A nanobody against a DUF2188 domain-containing protein from Cupriavidus

The binder covers a patch of the target made of neighboring β-strands and the loops at their ends, where hydrophobic, polar and charged side chains lie close together. It is a 113-residue nanobody (VHH), numbered sequentially along its chain rather than by an antibody scheme. All structures and binding outcomes here are computed predictions, not measurements.

Target sequence: MASKNIHVVPTYNGWAVQLEGGSGNEQRFTCQQHAIATGTEKAKRAKVELLIHGRDGQIHERNSFGQDTPDVQG

Starting nanobody: QVQLVESGGGLVQPGRSLRLSCAASGYTIKYAVVAWYRQAPGKQRELVASINFFDLTDYADSVKGRFTISRDNGKNTVYLQMNSLKPEDTAVYYCNVPGEDYWGQGTQVTVSS

Co-folded model of the target and the binder:
Amino acid sequence: MASKNIHVVPTYNGWAVQLEGGSGNEQRFTCQQHAIATGTEKAKRAKVELLIHGRDGQIHERNSFGQDTPDVQG
Amino acid sequence: QVQLVESGGGLVQPGRSLRLSCAASGYTIKYAVVAWYRQAPGKQRELVASINFFDLTDYADSVKGRFTISRDNGKNTVYLQMNSLKPEDTAVYYCNVPGEDYWGQGTQVTVSS
Repeated sequence: MASKNIHVVPTYNGWAVQLEGGSGNEQRFTCQQHAIATGTEKAKRAKVELLIHGRDGQIHERNSFGQDTPDVQG
Repeated sequence: QVQLVESGGGLVQPGRSLRLSCAASGYTIKYAVVAWYRQAPGKQRELVASINFFDLTDYADSVKGRFTISRDNGKNTVYLQMNSLKPEDTAVYYCNVPGEDYWGQGTQVTVSS
């Protein structure tokens, strides 16, 4: 399955960790820091980026995991 | 500056449908959490439905299965499809970006025989 980046996004009363492009089994949190912690763990395991949104919906932070070998061809 | 304009309300019989629109100007609604609230006379304003950037939706229990929130980013508009309307759905409906502290006039929905 193609890896998709992970987003920490607001909801009307908190935050959620969602895969890019659509909902699945999203996890919900009241606190952004807990959502970030969970999103970070997921992004590390999947070797994708974590995109952290502010309440305005804009991406405030982008953290890359596993992109350190784009030119390593073995 | 943000402006959200509600429309689509009216007087309808029980069991009928209405679609409310929340059109945004001065703000790109695609990235925002947008919520519909309603307030009936003598009652507190309550959440009806919300939708976020990735289409994660929330509904009040009283409207689940009857109302659907959706977004059309090309028109910068959020909709509330209200099916199987009941007299207790009578209220002024407002759309709002949670965290914004202003409310427009809303759109009146009246469900009566």

On the target, the strands present His7, Val9, Pro10, Gln18, Arg28 and His53, while the loops supply Thr11, Tyr12, Glu26, Arg55 and Gly57. The nanobody meets them with its three binding loops, CDR1 to CDR3, and with framework residue Leu47. Each candidate is an edit to the parent sequence, meaning the best design up to that point, and is compared with it.

Candidate 1. The Phe54Leu change in CDR2 seems to help predicted binding. The phenylalanine lies against target His7, Val9, Gln18, Glu20 and Gly21. Leucine gives up Glu20 and Gly21 but keeps the rest, and the binder's neighboring Phe53 now reaches target Val9. A smaller hydrophobic side chain may let the loop settle better on the strands. Leu54 enters the parent sequence.

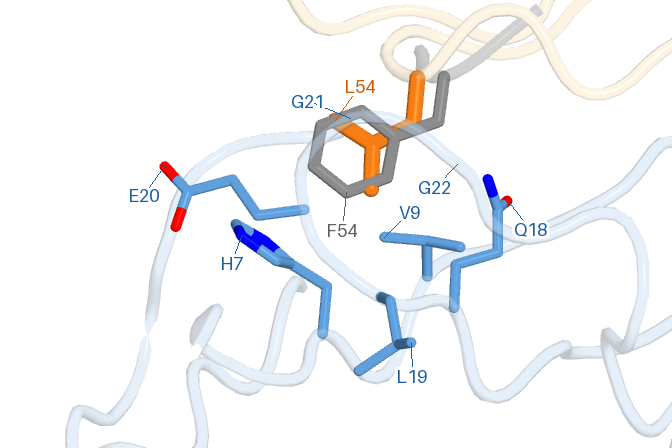
Phe54Leu near target His7, Val9, Gln18 and Glu20, with the old side chain in gray, the new one in orange and target residues in blue. These views use one predicted model apiece and draw its polar contacts as dashes; the discussion ignores those that don't recur across predictions.

Candidate 2. The modeled complex suggests that Gly99Tyr, in CDR3, tightens binding. Glycine only grazes target Arg55. Tyrosine rests against Thr11 and Arg55 and hydrogen-bonds to the target backbone at Thr11 and Tyr12. Filling this space with a ring that also carries a polar group apparently outweighs the loss of contact between binder Tyr31 and target Gly57. Tyr99 is carried forward.

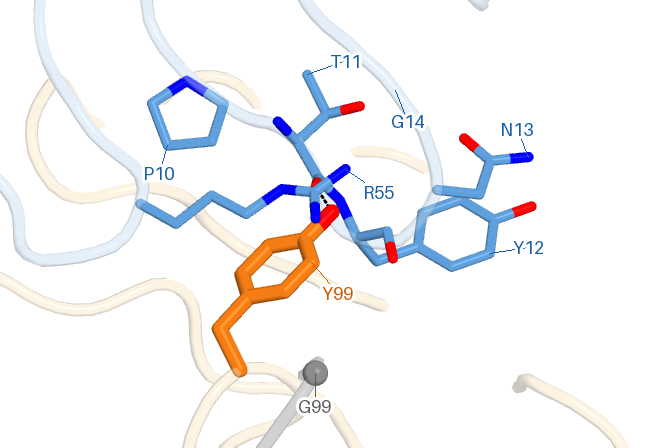
Gly99Tyr with target Thr11, Tyr12 and Arg55.

Candidate 3. Predicted affinity after Ser50Met, in CDR2, is sharply reduced. The serine sits against target Tyr12, which binder Val33, Leu47 and Asp58 also surround. With methionine, no reliable binding arrangement emerges, so the new contacts are unknown. A plausible inference is that the longer side chain takes up room that Tyr12 needs. Ser50 stays.

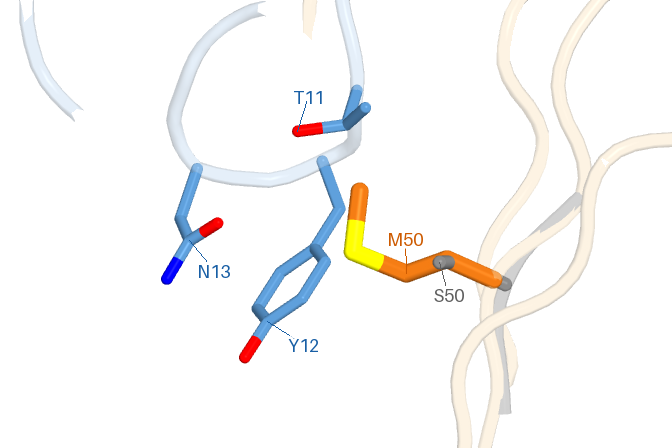
Ser50Met overlaid on the parent's pose, beside target Thr11, Tyr12 and Asn13.

Candidate 4. The Leu56Gly change in CDR2 seems to hurt in the model. Leucine lies across target Gln18, Glu26 and Arg28, polar residues whose carbon stems offer some surface for packing. Glycine leaves only a faint contact with Gln18, and binder Asn52 loses its hydrogen bond to the backbone of target Pro10. The leucine probably both covers the target and steadies its own loop, and it is retained.

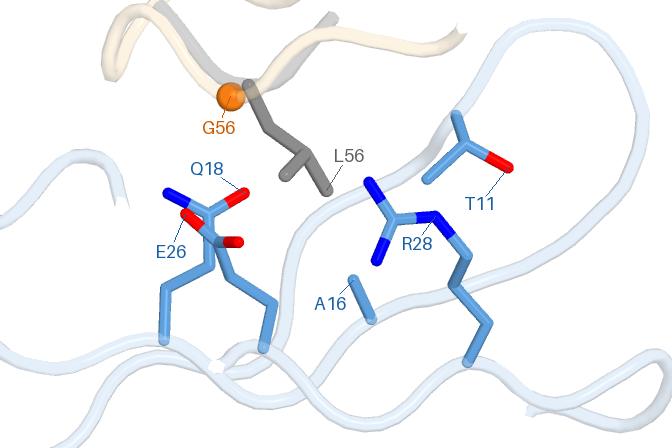
Leu56Gly with target Gln18, Glu26 and Arg28.

Candidate 5. The modeled complex suggests that Asp58Glu, in CDR2, loosens binding. Aspartate touches target Tyr12 and forms a salt bridge with Arg28. Glutamate keeps both interactions and adds packing against Arg28, so the contacts do not explain the decline. The longer, more flexible side chain may simply be costlier to hold in place. The parent sequence keeps Asp58.

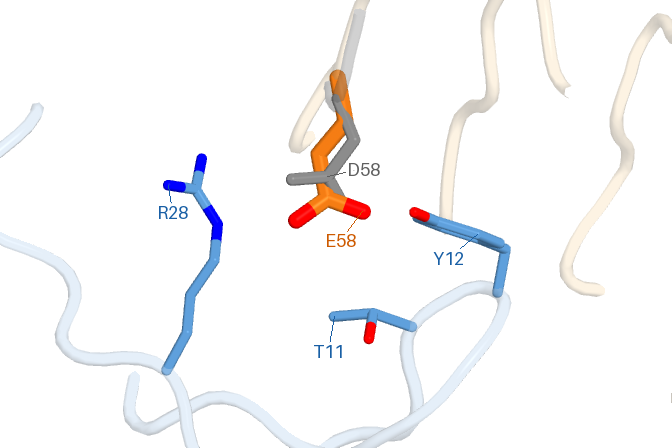
Asp58Glu with target Tyr12 and Arg28.

Candidate 6. Predicted affinity after Leu56Arg is greatly reduced. Where leucine fits over target Gln18, Glu26 and Arg28, arginine yields no dependable model of the complex. It could in principle pair with Glu26, but it also brings extra length and a positive charge close to Arg28, either of which might disrupt the fit. The edit is dropped.

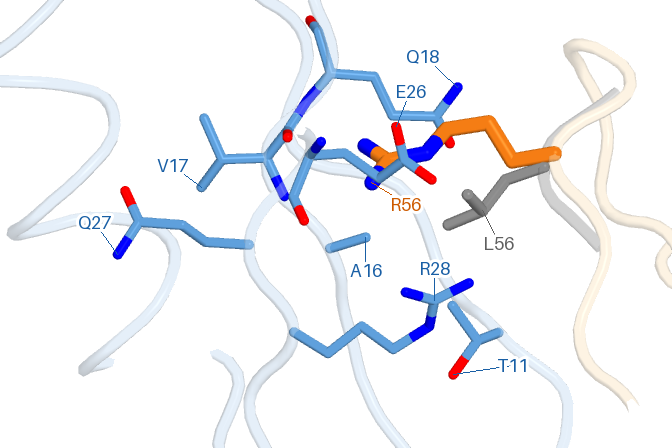
Leu56Arg overlaid on the parent's pose, beside target Gln18, Glu26 and Arg28.

Candidate 7. The Leu56Ile change seems to hurt predicted binding badly. Isoleucine still meets target Gln18 and Glu26 but no longer Arg28, and the hydrogen bond from binder Asn52 to target Gln18 disappears. The two isomers are similarly hydrophobic, which points to shape: isoleucine branches next to the backbone and may crowd the loop while covering less of the target. Leu56 remains.

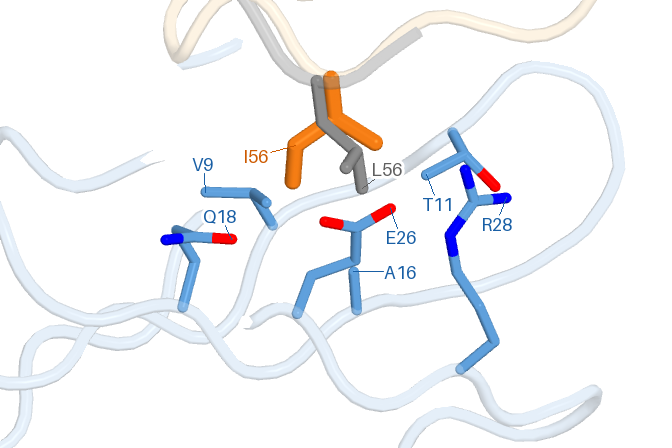
Leu56Ile with target Gln18, Glu26 and Arg28.

Candidate 8. The modeled complex suggests that Tyr99Asp weakens binding. Aspartate stays against target Arg55 and forms a salt bridge with it, but gives up tyrosine's packing on Thr11 and its hydrogen bonds to the backbone of Thr11 and Tyr12. A charge pair at this site is apparently worth less than a ring long enough to engage the target loop. Tyr99 is kept.

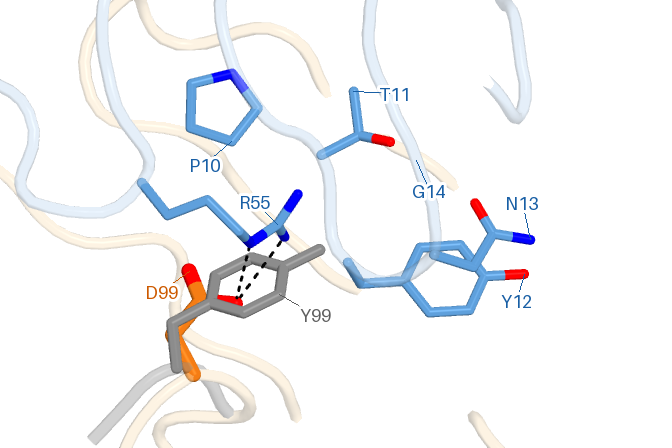
Tyr99Asp with target Thr11, Tyr12 and Arg55.

Candidate 9. Predicted affinity after Leu56Asn is much lower. Asparagine hydrogen-bonds to target Gln18, Glu26 and Arg28, the same residues that leucine covers, but packs only against Glu26. Hydrogen bonds between exposed polar groups largely replace bonds to water, so they may return less than the nonpolar cover that is lost. The parent sequence is unchanged.

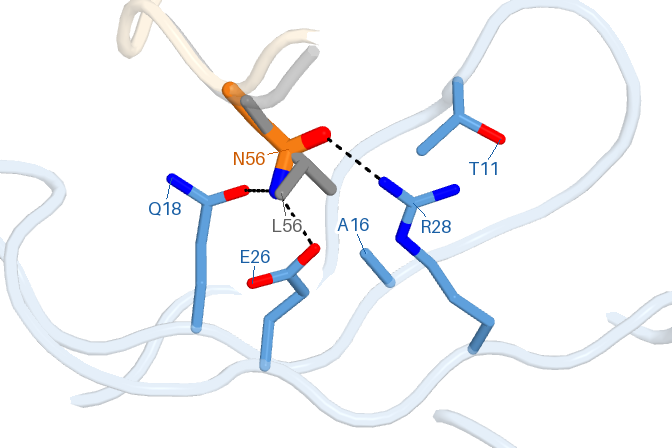
Leu56Asn with target Gln18, Glu26 and Arg28.

Candidate 10. The Leu54Gln change seems to hurt in the prediction. Both residues touch target His7 and make a backbone hydrogen bond to Gln18. Glutamine adds a hydrogen bond to His7 but loses Val9, while binder Asn52 and Leu56 both lose their hold on target Gln18. An amide is probably a poor substitute for a hydrocarbon beside Val9, and the disturbance appears to spread along CDR2. Leu54 stays.

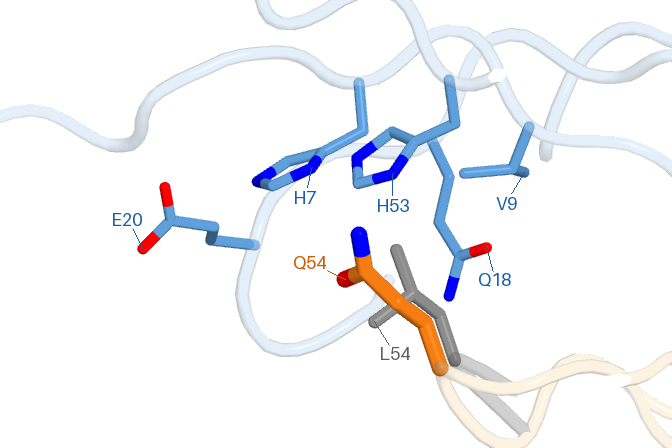
Leu54Gln with target His7, Val9 and Gln18.

Candidate 11. The modeled complex suggests that Asn52Arg, in CDR2, loosens binding. Asparagine bridges the backbone of target Pro10 and the nearby Gln18 with hydrogen bonds. Arginine keeps the Gln18 bond, touches Thr11 and pairs with Glu26, but loses the Pro10 bond and comes close to the like charge of Arg28. Binder Leu54 leaves target His7 and Val9, and Phe53 trades Gly57 for His7, while Tyr31 gains target Gly57 and Gln58. The long side chain seems to displace the loop at a cost that the salt bridge does not repay. Asn52 is retained.

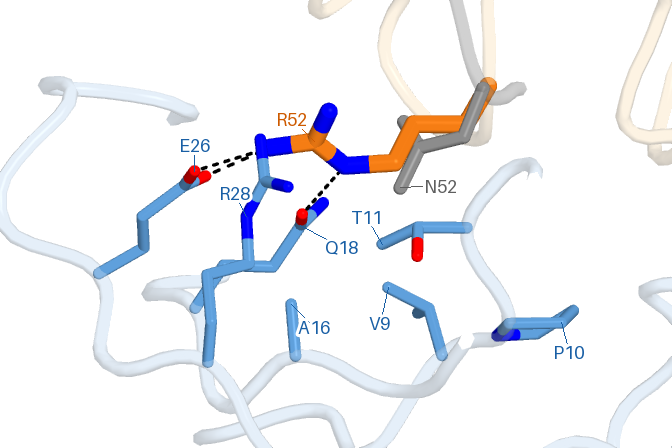
Asn52Arg with target Pro10, Thr11, Gln18, Glu26 and Arg28.

Candidate 12. Predicted affinity after Asn52Val falls steeply. The valine side chain cannot make asparagine's hydrogen bonds to target Pro10 and Gln18, and it only brushes Val9 and Pro10. Binder Phe53 and Leu54 both lose target Val9, and Phe53 also loses Gly57. New contacts from binder Tyr31 to target Gly57 and from Leu54 to Glu20 do not compensate. Asn52 likely positions its hydrophobic neighbors, and it stays.

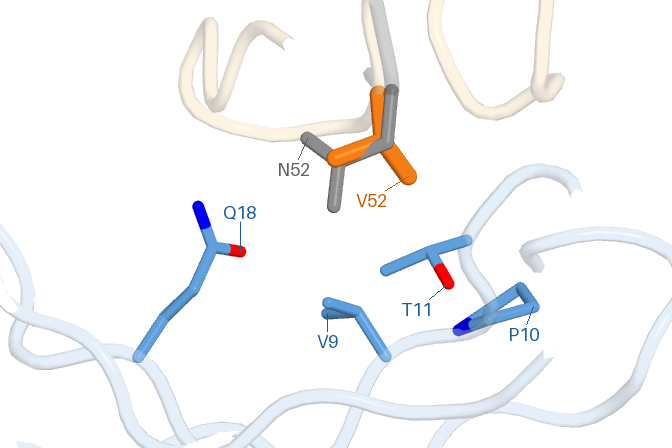
Asn52Val with target Val9, Pro10 and Gln18.

Candidate 13. The Phe53Leu change in CDR2 seems to help predicted binding. Phenylalanine contacts target Val9, Pro10, His53 and Gly57, and leucine keeps all but Gly57. No new contact accounts for the gain, though a compact aliphatic side chain may sit more comfortably here than a rigid ring. Leu53 joins Leu54 and Tyr99 in the parent sequence.

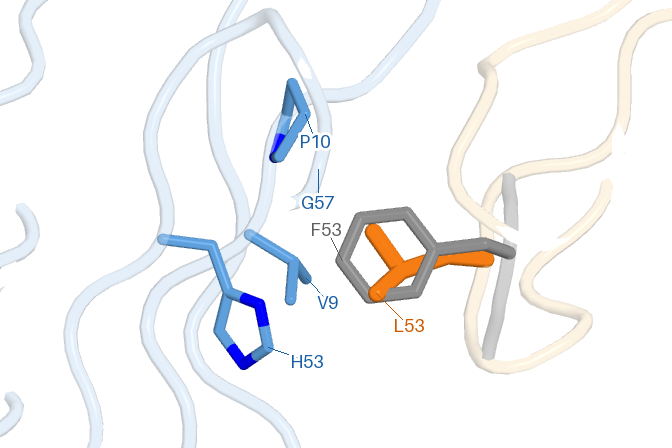
Phe53Leu with target Val9, Pro10, His53 and Gly57.

Candidate 14. The modeled complex suggests that Asp58Arg loosens binding drastically. The aspartate's contact with target Tyr12 and salt bridge with Arg28 give way to a complex that cannot be placed with confidence. Reversing the charge would set one arginine against another and add bulk beside Tyr12, which is the likely cause. Asp58 remains.

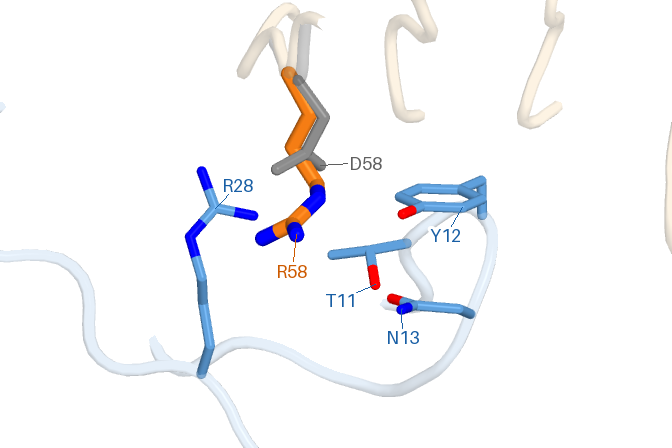
Asp58Arg overlaid on the parent's pose, beside target Tyr12 and Arg28.

Candidate 15. Predicted affinity after Leu56Ile, now made in the parent sequence carrying Leu53, is reduced. Isoleucine holds target Glu26 but loses Gln18 and Arg28, and binder Asn52 again loses its hydrogen bond to Gln18. The penalty is smaller than in candidate 7, but the same direction in both backgrounds supports a preference for leucine's shape. The edit is not kept.

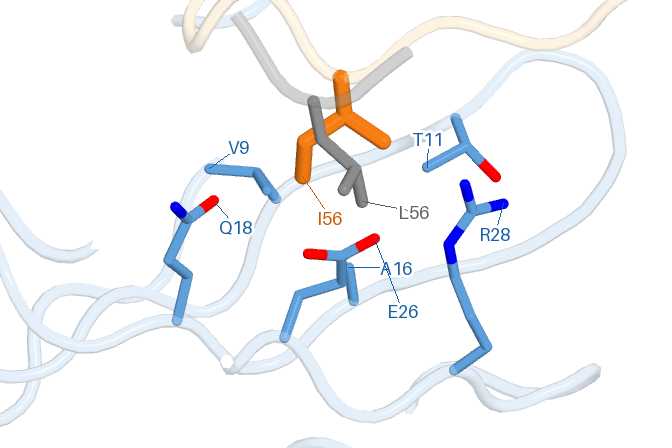
Leu56Ile in the Leu53 background, with target Gln18, Glu26 and Arg28.

Candidate 16. The Tyr31Ser change in CDR1 seems to do essentially nothing to predicted binding. Tyrosine only skims target Asp56 and Gly57. Serine rests against Gly57 and hydrogen-bonds to target Gln58, and binder Leu53 also reaches Gly57. These contacts lie at the rim of the interface, where exposure to water may leave them little value. The parent sequence keeps Tyr31.

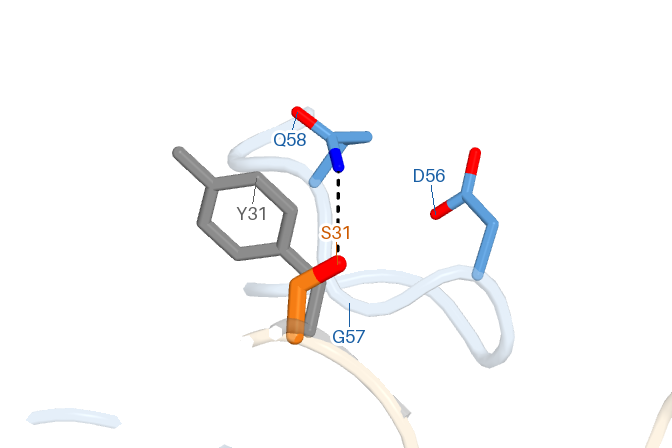
Tyr31Ser with target Asp56, Gly57 and Gln58.

Candidate 17. The modeled complex suggests that Ser50Arg greatly weakens binding. Serine fits against target Tyr12, whereas arginine, like methionine before it, leaves the nanobody without a credible docked position. Since a charged and a nonpolar replacement fare alike, size is the simplest explanation. Ser50 is retained.

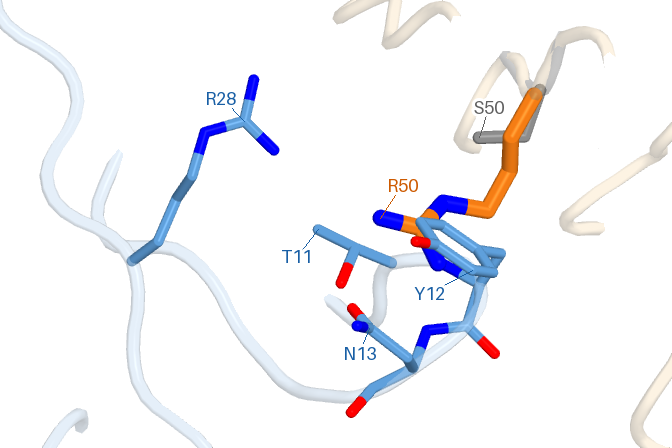
Ser50Arg overlaid on the parent's pose, beside target Tyr12 and Arg28.

Candidate 18. Predicted affinity after Leu54Val is strongly reduced. Leucine spans target His7, Val9 and Gln18, but the shorter valine reaches only Val9. Binder Asn52 and Leu56 also lose their interactions with Gln18, and a new contact between Leu53 and target Gly57 does not make up for this. Being hydrophobic is apparently not enough here without leucine's reach. Leu54 stays.

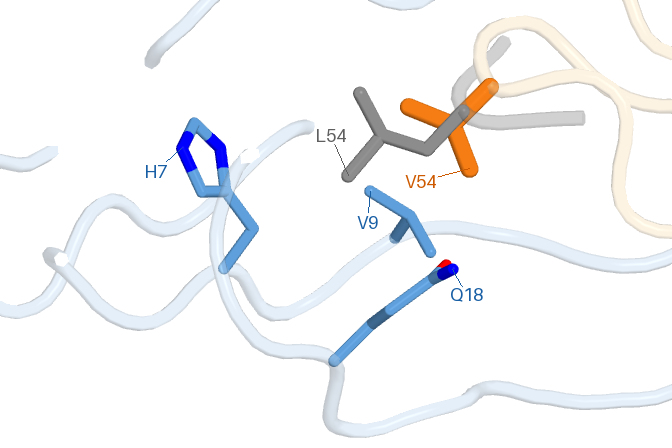
Leu54Val with target His7, Val9 and Gln18.

The best design overall is candidate 13, which carries Phe53Leu + Phe54Leu + Gly99Tyr. It is predicted to bind far better than the starting nanobody, and its interface is modeled with confidence.

Final nanobody: QVQLVESGGGLVQPGRSLRLSCAASGYTIKYAVVAWYRQAPGKQRELVASINLLDLTDYADSVKGRFTISRDNGKNTVYLQMNSLKPEDTAVYYCNVPYEDYWGQGTQVTVSS

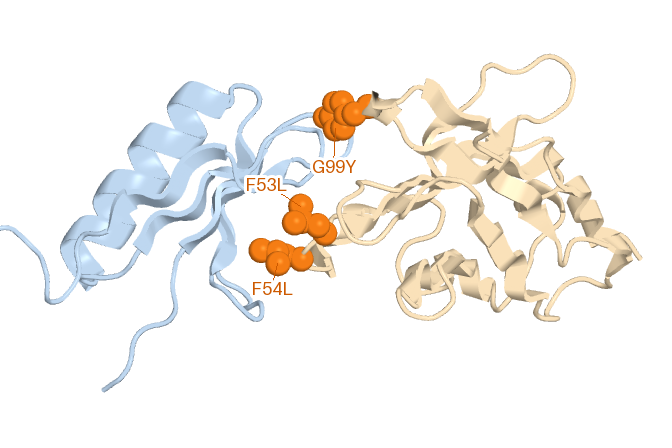
The final complex, with the target in pale blue, the binder in pale orange and side chains that differ from the start as orange spheres.

For this target, the predictions favor a CDR2 that lays medium-sized hydrophobic side chains across the strands. Binder Leu53 covers target Val9, Pro10 and His53, Leu54 covers His7, Val9 and Gln18, and Leu56 covers Gln18, Glu26 and Arg28. Polar anchors accompany them: binder Asn52 bonds to target Pro10 and Gln18, the backbone of Thr57 bonds to Arg28, and the short acidic Asp58 pairs with that same arginine.

Around the target's Tyr12 loop, the predictions favor a small residue at binder position 50, leaving room for Tyr12 among Val33, Leu47 and Asp58. They also favor a tyrosine at position 99, which bonds to the loop's backbone and rests against target Thr11 and Arg55. Binder position 31 accepts either tyrosine or serine.

The models disfavor long side chains at binder position 50, arginine at 52, 56 or 58, and even a lengthened acid at 58. They also disfavor valine at 52 or 54, isoleucine or glycine at 56, and a return to phenylalanine at 53 or 54. Trading the packing at 54, 56 or 99 for a new hydrogen bond or salt bridge lowers predicted affinity in each case tried, so fit appears to matter more here than added polar contacts.